Editing an antibody against a Nonlabens prophage protein

The target, a prophage protein from Nonlabens or possibly one domain of it: MRNPLKRLACSITGHQMEISHVVNDRVNEMCCKKCNKQVTNNIYGETVPLNDLYTRINRSLGQLARKKQQQRPRVAISKAKAA

The starting antibody Fv: VH: QVQLVQSGAEVKKPGSSVKVSCKASGGSFSHRGIGWVRQAPGQGLEWVGSVIIRFGRTNYARKFQGRVTITADKSSNIAYMELTSLRFEDTAVYYCARLRVFPGGSPEDFYVFIVDVWGQGTTVTVSS VL: QSALTQPPSASGSPGQSVTISCTGTYNDIEDFNFVSWYQQHAGKVPKLMIFEDLPLNSGVPDRFSGSKSGNTASLTVSGLQAEDEADYYCSSYDISSGELVFGGGTKLTVL

Folding the sequences together gives this model.
Amino acid sequence: MRNPLKRLACSITGHQMEISHVVNDRVNEMCCKKCNKQVTNNIYGETVPLNDLYTRINRSLGQLARKKQQQRPRVAISKAKAA
Amino acid sequence: QVQLVQSGAEVKKPGSSVKVSCKASGGSFSHRGIGWVRQAPGQGLEWVGSVIIRFGRTNYARKFQGRVTITADKSSNIAYMELTSLRFEDTAVYYCARLRVFPGGSPEDFYVFIVDVWGQGTTVTVSS
Amino acid sequence: QSALTQPPSASGSPGQSVTISCTGTYNDIEDFNFVSWYQQHAGKVPKLMIFEDLPLNSGVPDRFSGSKSGNTASLTVSGLQAEDEADYYCSSYDISSGELVFGGGTKLTVL
Repeated sequence: MRNPLKRLACSITGHQMEISHVVNDRVNEMCCKKCNKQVTNNIYGETVPLNDLYTRINRSLGQLARKKQQQRPRVAISKAKAA
Repeated sequence: QVQLVQSGAEVKKPGSSVKVSCKASGGSFSHRGIGWVRQAPGQGLEWVGSVIIRFGRTNYARKFQGRVTITADKSSNIAYMELTSLRFEDTAVYYCARLRVFPGGSPEDFYVFIVDVWGQGTTVTVSS
Repeated sequence: QSALTQPPSASGSPGQSVTISCTGTYNDIEDFNFVSWYQQHAGKVPKLMIFEDLPLNSGVPDRFSGSKSGNTASLTVSGLQAEDEADYYCSSYDISSGELVFGGGTKLTVL
């Protein structure tokens, strides 16, 4: 997946980033539609390259997010309070 | 390459306090967290707590809650751990640690502490 | 759920392979996540070797590998060398406490 001319063009004209994967409510993976540059965000919200470490971390963060949603108390339906 | 240099050894009496410093050289703390891990003589590694410097957010292990304060001065690249009400069992080598930290789904959640750089350690001895 | 169990010792002869295990407590909320392995030579500071299956430091020899299955992580040292003699600690992030948890350590002896 080598796009050196497209990457040079993106450095001049800017990237067209779109979300390629939602990891959790605070972390996304993004990919440039033109050159396929892949990025994610760190704890400060800064864009960083989507390398092997971030790929592994984001996969685990996503699994944790799904597990937490599945373990929310479904039987803890709020009894109707007039409030 | 980042190096973490800690303050020298301390001998303290029970009931007193100790404050250990950790200075980063060859880089900064500003994009990471700083943690503290201790090792009692002949024992394993034990988490004390951390601070995420940019946000000022701390995590203290339950065992140390109320006795530990972890701070950092971003401008000087110095972090501190203060442990109060010292006991004999607090005798240990205290390591400062540069951390990689990752966000959870809510703003208060910070997950996954990876220690990528260790300080040389500071021996704290608590004796009468 | 705050404990990681490692064998207290392991040994092997030069050239052999040794595997060190790290076992957490299983439950529906998996606390055994984001496993790291640290090497500590006698009298030295710990050094990060492996995160999950990734060697994160550039100086980590290829003979070190990590794996995880269920609630057990493994560090394998192949082609064992004398310099591999050290204490090895696993760690994981405990979601319920918000703490980093370390195993008790394994003393690896090279015979």

The site had a helical part, running from target Asp52 to Lys68, where greasy residues such as Leu53, Ile57, Leu61 and Leu64 mixed with arginines and lysines. The rest came from strands and loops, around Asn24 to Val27 and Asn42 to Glu46. At the start, VL lay against the helical part, CDR-H1 and CDR-H2 met target Tyr44, and CDR-H3 touched both regions. Residues are numbered sequentially along each chain, with no antibody numbering scheme.

Nothing here was measured; every structure and every outcome is a prediction.

The first trial changed VH Val101 to Trp, and under this edit predicted binding was far worse. The valine, in CDR-H3, had rested against target Ile43. With tryptophan there, the antibody had no reliable placement on the target. The large indole may not have fitted a space suited to a small branched side chain. The starting design remained the best design so far.

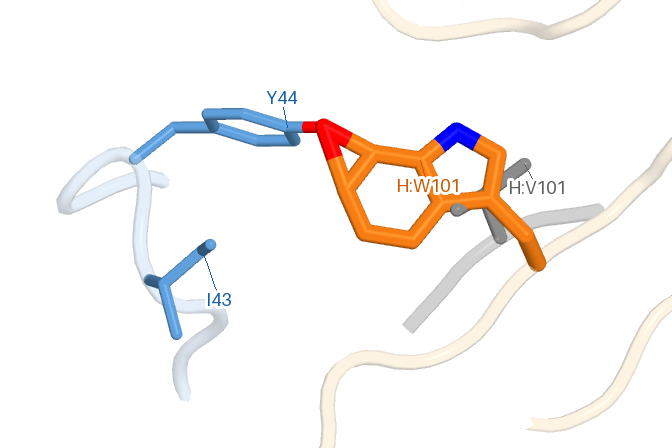
VH Val101 to Trp near target Ile43 and Tyr44, with the old side chain gray, the new one orange and target residues blue. Dashes in these pictures mark polar contacts in a single prediction; the text goes by what most predictions agree on, which may be fewer bonds.

The second trial combined VH Phe102 to Tyr, VL Glu52 to Asp and VL Leu54 to Ala. The short version: likely worse binding. In CDR-H3, the tyrosine kept the phenylalanine's contacts with target Tyr54 and Ile57 and added Leu61. In CDR-L2, the shorter aspartate only grazed target Arg56, which the glutamate had lain against, and the alanine gave up the leucine's hold on target Asp52, Leu53 and Arg56. That lost packing could have outweighed the gains in CDR-H3, though the edits were not tested separately. None was kept.

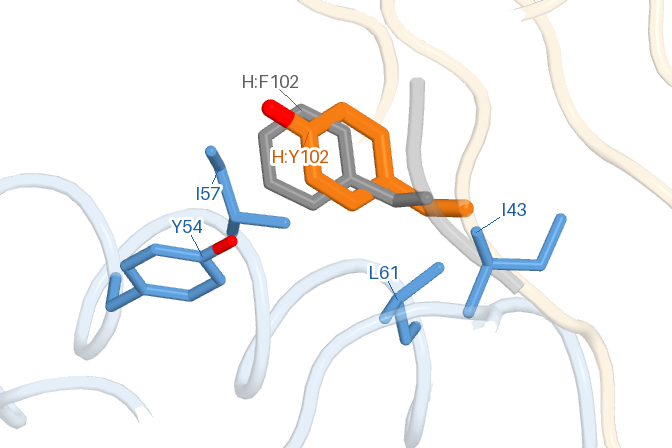
VH Phe102 to Tyr among target Ile43, Tyr54, Ile57 and Leu61.

The third trial changed VH Arg32 to Glu, which the calculations indicated was roughly neutral toward complex formation. This CDR-H1 arginine had made a backbone hydrogen bond with target Tyr44. The glutamate hardly reached that residue, and VH Phe55 lost contact with target Ile43. Tolerating a charge reversal suggests that the positive charge contributed little. The arginine stayed.

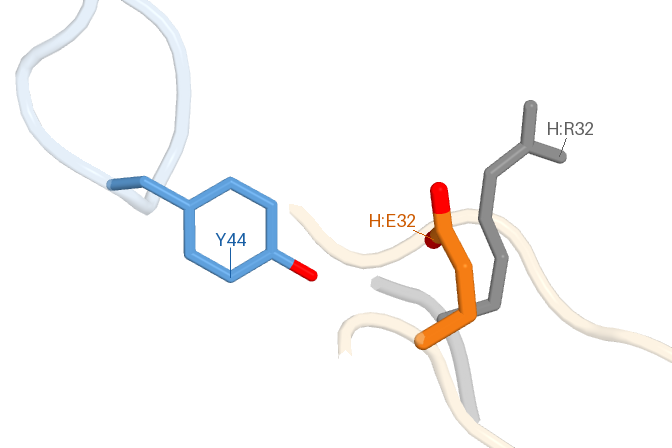
VH Arg32 to Glu beside target Tyr44, with the old binder laid onto the new pose.

The fourth trial made VH Tyr111 to Ser, VL Phe34 to Arg and VL Phe51 to Arg. The predicted effect on target engagement was a steep drop, with no dependable pose. VH Tyr111, in CDR-H3, had made no steady contact. VL Phe34, in CDR-L1, had covered target Ile57, Ser60 and Leu64, while the framework residue VL Phe51 had covered Leu53 and Ile57. Arginines plausibly sit badly on greasy helical surface already flanked by positive charge, but no single edit could be blamed. All were discarded.

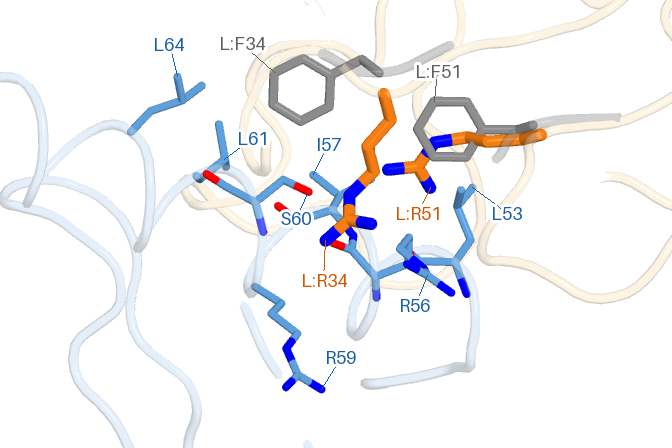
VL Phe34 to Arg and VL Phe51 to Arg, laid onto the earlier pose near target Leu53, Arg56, Ile57, Ser60 and Leu64.

The fifth trial changed VH His31 to Arg, and modelled binding was essentially unaffected. The CDR-H1 histidine had only brushed target Tyr44, whereas the arginine lay against it and formed a salt bridge with target Glu46. The contacts do not explain why this brought no benefit, although exposed salt bridges often gain little over contact with water. The edit was not carried forward.

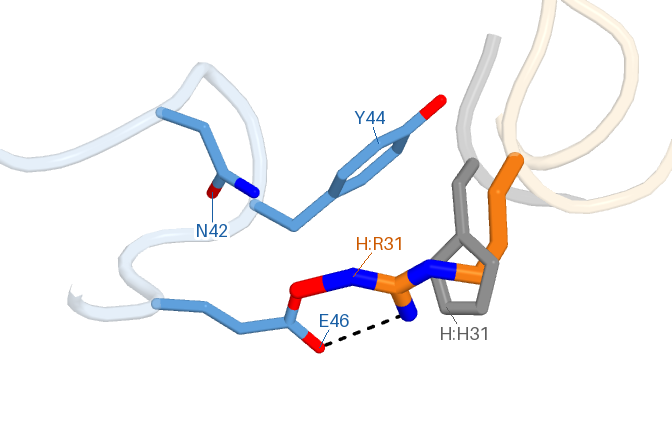
VH His31 to Arg beside target Asn42, Tyr44 and Glu46.

The sixth trial changed VH Phe102 to Leu. In short, binding was likely far worse. The ring had packed against target Tyr54 and Ile57, and the leucine variant found no convincing pose. Leucine is hydrophobic too, so the position seemed to need more than grease, perhaps the reach and flat face of an aromatic ring. The phenylalanine stayed.

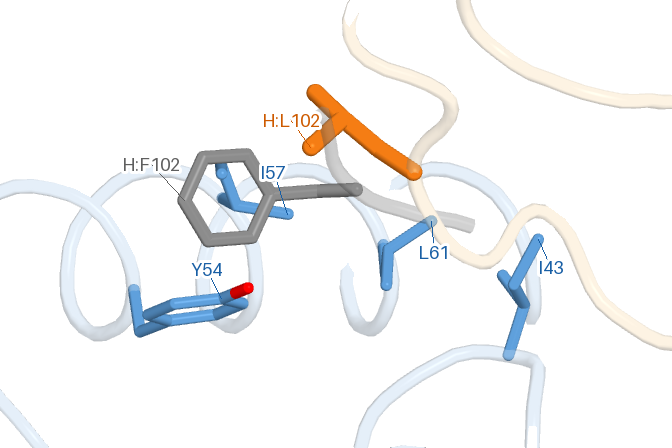
VH Phe102 to Leu among target Ile43, Tyr54, Ile57 and Leu61.

The seventh trial changed VL Phe34 to Ser, and the calculations indicated that this favored complex formation. The serine made no steady contact, surrendering the ring's packing on target Ile57, Ser60 and Leu64. CDR-H3, however, gained ground: VH Phe102 reached target Leu61, VH Phe110 reached Ile43 and VH Phe113 reached Ile57. Removing a bulky side chain may have let that loop settle closer. This became the best design so far.

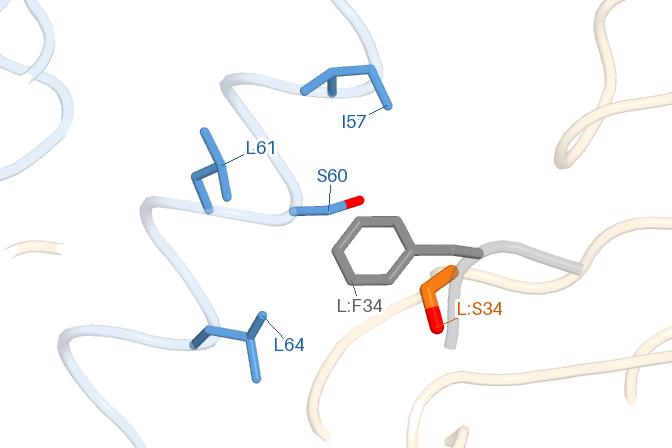
VL Phe34 to Ser facing target Ile57, Ser60, Leu61 and Leu64.

The eighth trial, built on that design, changed VH Phe102 to Asp. Predicted engagement was reduced. The aspartate still touched target Ile57 and Leu61 but lost Tyr54, which VH Arg100 picked up, and VL Ser34 replaced VL Asn33 in hydrogen bonding to target Ser60. Losing the ring again seemed costly, and a carboxylate is a poor partner for greasy side chains. The contacts do not show why aspartate held a pose when leucine had not, though the parent designs differed. The edit was dropped.

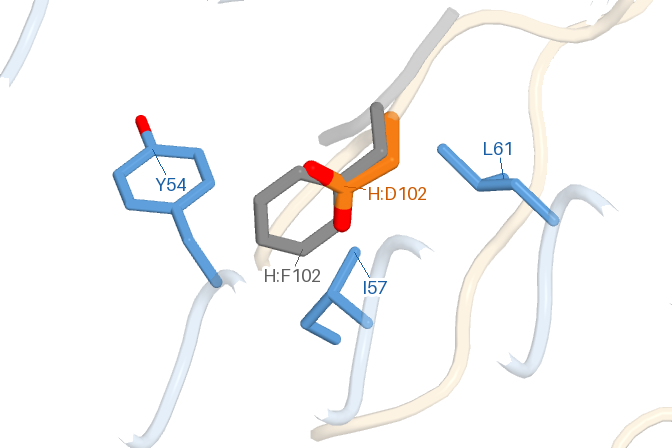
VH Phe102 to Asp near target Tyr54, Ile57 and Leu61.

The ninth trial combined VL Asn33 to Phe, VL Phe51 to Tyr and VL Asp53 to Pro. Under these edits, computed binding was far worse and the pose became uncertain. The CDR-L1 asparagine had made a backbone hydrogen bond with target Ser60, the phenylalanine had lain across target Leu53, Arg56 and Ile57, and the CDR-L2 aspartate had formed a salt bridge with Arg56. Proline cannot supply that charge and restricts the backbone, but added bulk at either other position could also have mattered. None was kept.

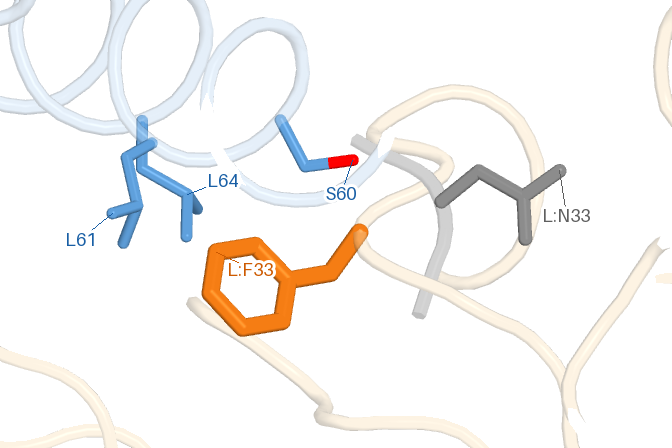
VL Asn33 to Phe near target Ser60, Leu61 and Leu64.

The tenth trial changed VL Phe51 to Lys alone. The short version: likely far worse binding, with no trustworthy pose. The edit removed the ring from target Leu53, Arg56 and Ile57 and offered a positive charge instead, probably a mismatch for both the greasy residues and the arginine. It also suggested that the arginine at this position could have been enough to undo the fourth trial. VL Phe51 stayed.

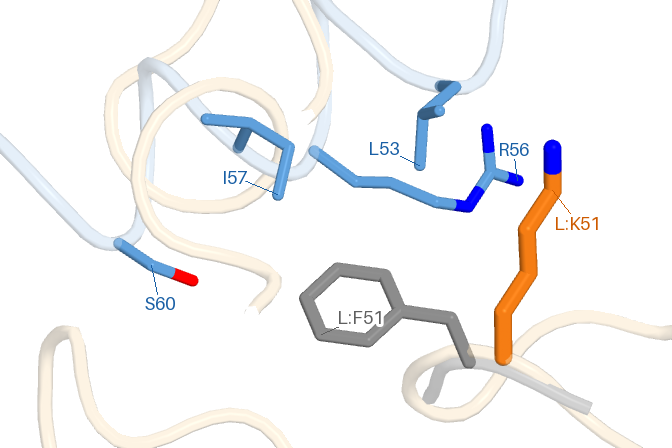
VL Phe51 to Lys, laid onto the earlier pose near target Leu53, Arg56, Ile57 and Ser60.

The eleventh trial made VH Arg100 to Pro, VH Phe110 to His and VL Asn33 to His. The calculations indicated that together they strongly disfavored complex formation, leaving no clear placement. VH Arg100 had only skimmed target Leu53, VH Phe110 had packed on target Ile43, and VL Asn33 had its backbone hydrogen bond with target Ser60. Proline may have distorted CDR-H3, and histidine is a more polar partner for isoleucine, but the causes could not be separated. The edits were set aside.

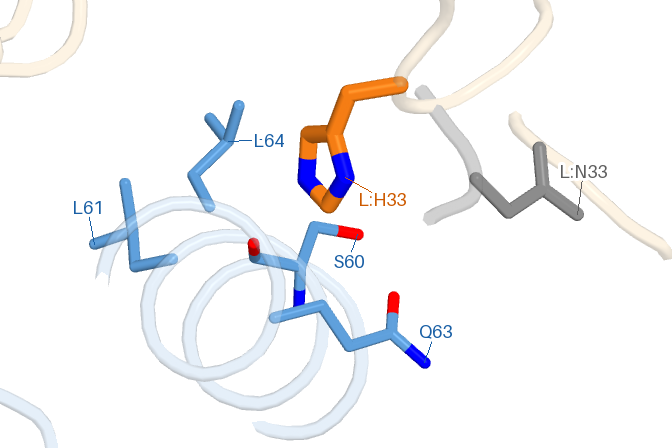
VL Asn33 to His, laid onto the earlier pose near target Ser60, Leu61, Gln63 and Leu64.

The twelfth trial changed VH Arg100 to Asp, VH Pro107 to Ser and VH Phe110 to Asp, all in CDR-H3. Modelled engagement fell sharply, and the pose shifted. VH Asp100 made no steady contact, and VH Ser107 grazed target Lys68 where the proline had grazed Arg26. Position 110 left target Ile43 for Leu64 and a salt bridge with Lys68. The loop also lost backbone hydrogen bonds with target Asn24 and Arg26, and VH Val101 came off Ile43. New contacts, including one with target Asp25, apparently did not make up for the old seating. None of these edits was retained.

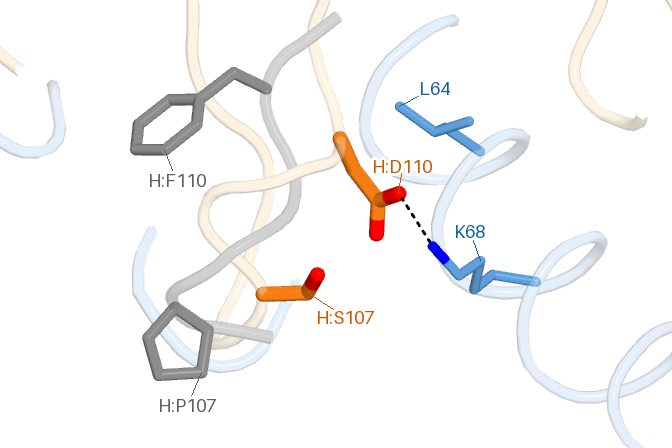
VH Phe110 to Asp and VH Pro107 to Ser near target Leu64 and Lys68, with the old binder laid onto the new pose.

The thirteenth trial changed VL Ile95 to Thr, under which predicted binding was about the same. The CDR-L3 isoleucine had leaned on target Leu64, Lys67 and Lys68, while the smaller, more polar threonine only brushed Leu64 and Lys67. Packing at this edge of the site seemed to count for little. The isoleucine stayed.

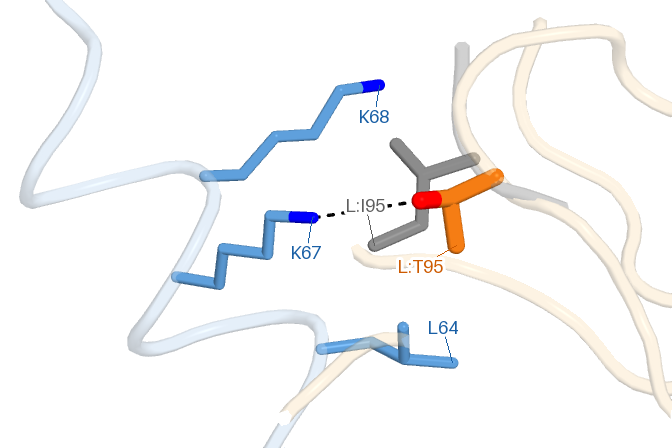
VL Ile95 to Thr beside target Leu64, Lys67 and Lys68.

The fourteenth trial combined VH Arg32 to His, VH Arg100 to Glu and VL Tyr93 to Leu. In brief, binding was likely better. The histidine kept the backbone hydrogen bond with target Tyr44. Where the arginine at VH position 100 had skimmed target Leu53, the glutamate packed against target Tyr54 and hydrogen bonded to it, which the shorter aspartate had not done in the twelfth trial. In CDR-L3, the leucine met target Leu64, a natural hydrophobic partner, where the tyrosine had made no steady contact.

Elsewhere, VH Pro103 gained packing on target Arg26, VL Ser34 took over from VL Asn33 at target Ser60, and VL Glu52 lost its bonds with target Arg59 and Ser60. Shedding arginines may also have suited this basic site, but no edit could be credited alone. Together they gave the new best design so far.

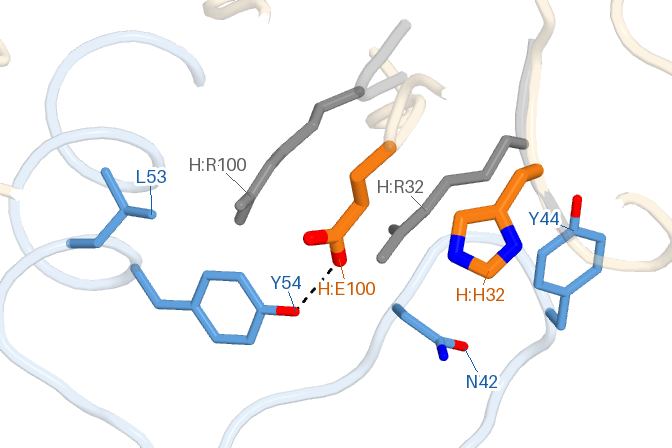
VH Arg100 to Glu and VH Arg32 to His with target Asn42, Tyr44, Leu53 and Tyr54.

The fifteenth trial changed VL Phe51 to Glu, which the calculations indicated strongly disfavored complex formation. The glutamate kept contact with target Leu53 but lost Arg56 and Ile57. VH Glu100 also came away from target Tyr54, and VH Pro103 stopped packing on target Arg26. Since both charges had now fared badly here, the ring's nonpolar packing was probably what mattered. The edit was dropped.

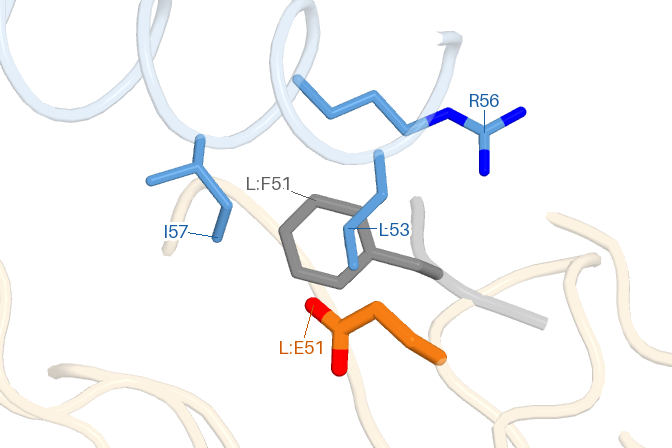
VL Phe51 to Glu against target Leu53, Arg56 and Ile57.

The best design overall came from the fourteenth trial, carrying VH Arg32 to His, VH Arg100 to Glu, VL Phe34 to Ser and VL Tyr93 to Leu. It was predicted to bind far better than the start, with a confidently modelled interface.

Its sequence: VH: QVQLVQSGAEVKKPGSSVKVSCKASGGSFSHHGIGWVRQAPGQGLEWVGSVIIRFGRTNYARKFQGRVTITADKSSNIAYMELTSLRFEDTAVYYCARLEVFPGGSPEDFYVFIVDVWGQGTTVTVSS VL: QSALTQPPSASGSPGQSVTISCTGTYNDIEDFNSVSWYQQHAGKVPKLMIFEDLPLNSGVPDRFSGSKSGNTASLTVSGLQAEDEADYYCSSLDISSGELVFGGGTKLTVL

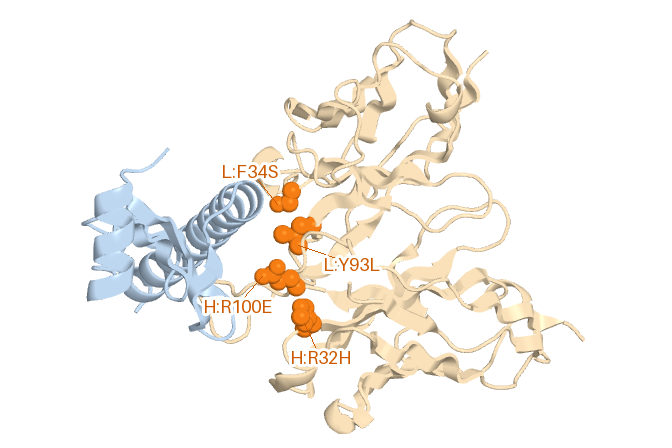
The whole final complex, with the target pale blue, the binder pale orange and the side chains that differ from the start as orange spheres.

For this target, the predictions favor phenylalanine at VL position 51, over target Leu53, Arg56 and Ile57, and at VH position 102, against target Tyr54, Ile57 and Leu61. They favor a small residue at VL position 34, apparently leaving room for CDR-H3, and valine over a bulky ring at VH position 101. As part of a combination, they favor glutamate at VH position 100 for target Tyr54 and leucine at VL position 93 for target Leu64.

Around that core, the best model held target Asn24 and Arg26 through CDR-H3 backbone hydrogen bonds and covered target Ile43 with VH Phe55, Pro103 and Phe110. Aspartates met the positive charges: VL Asp53 at target Arg56, VL Asp28 and Asp31 at target Lys67, and VH Asp109 at target Lys68. VH positions 31 and 32 and VL position 95 looked tolerant. The predictions argue against replacing VL Phe51 or VH Phe102 with a charged residue, against treating leucine as a substitute for the VH Phe102 ring, and against trading the seating of CDR-H3 for a new salt bridge.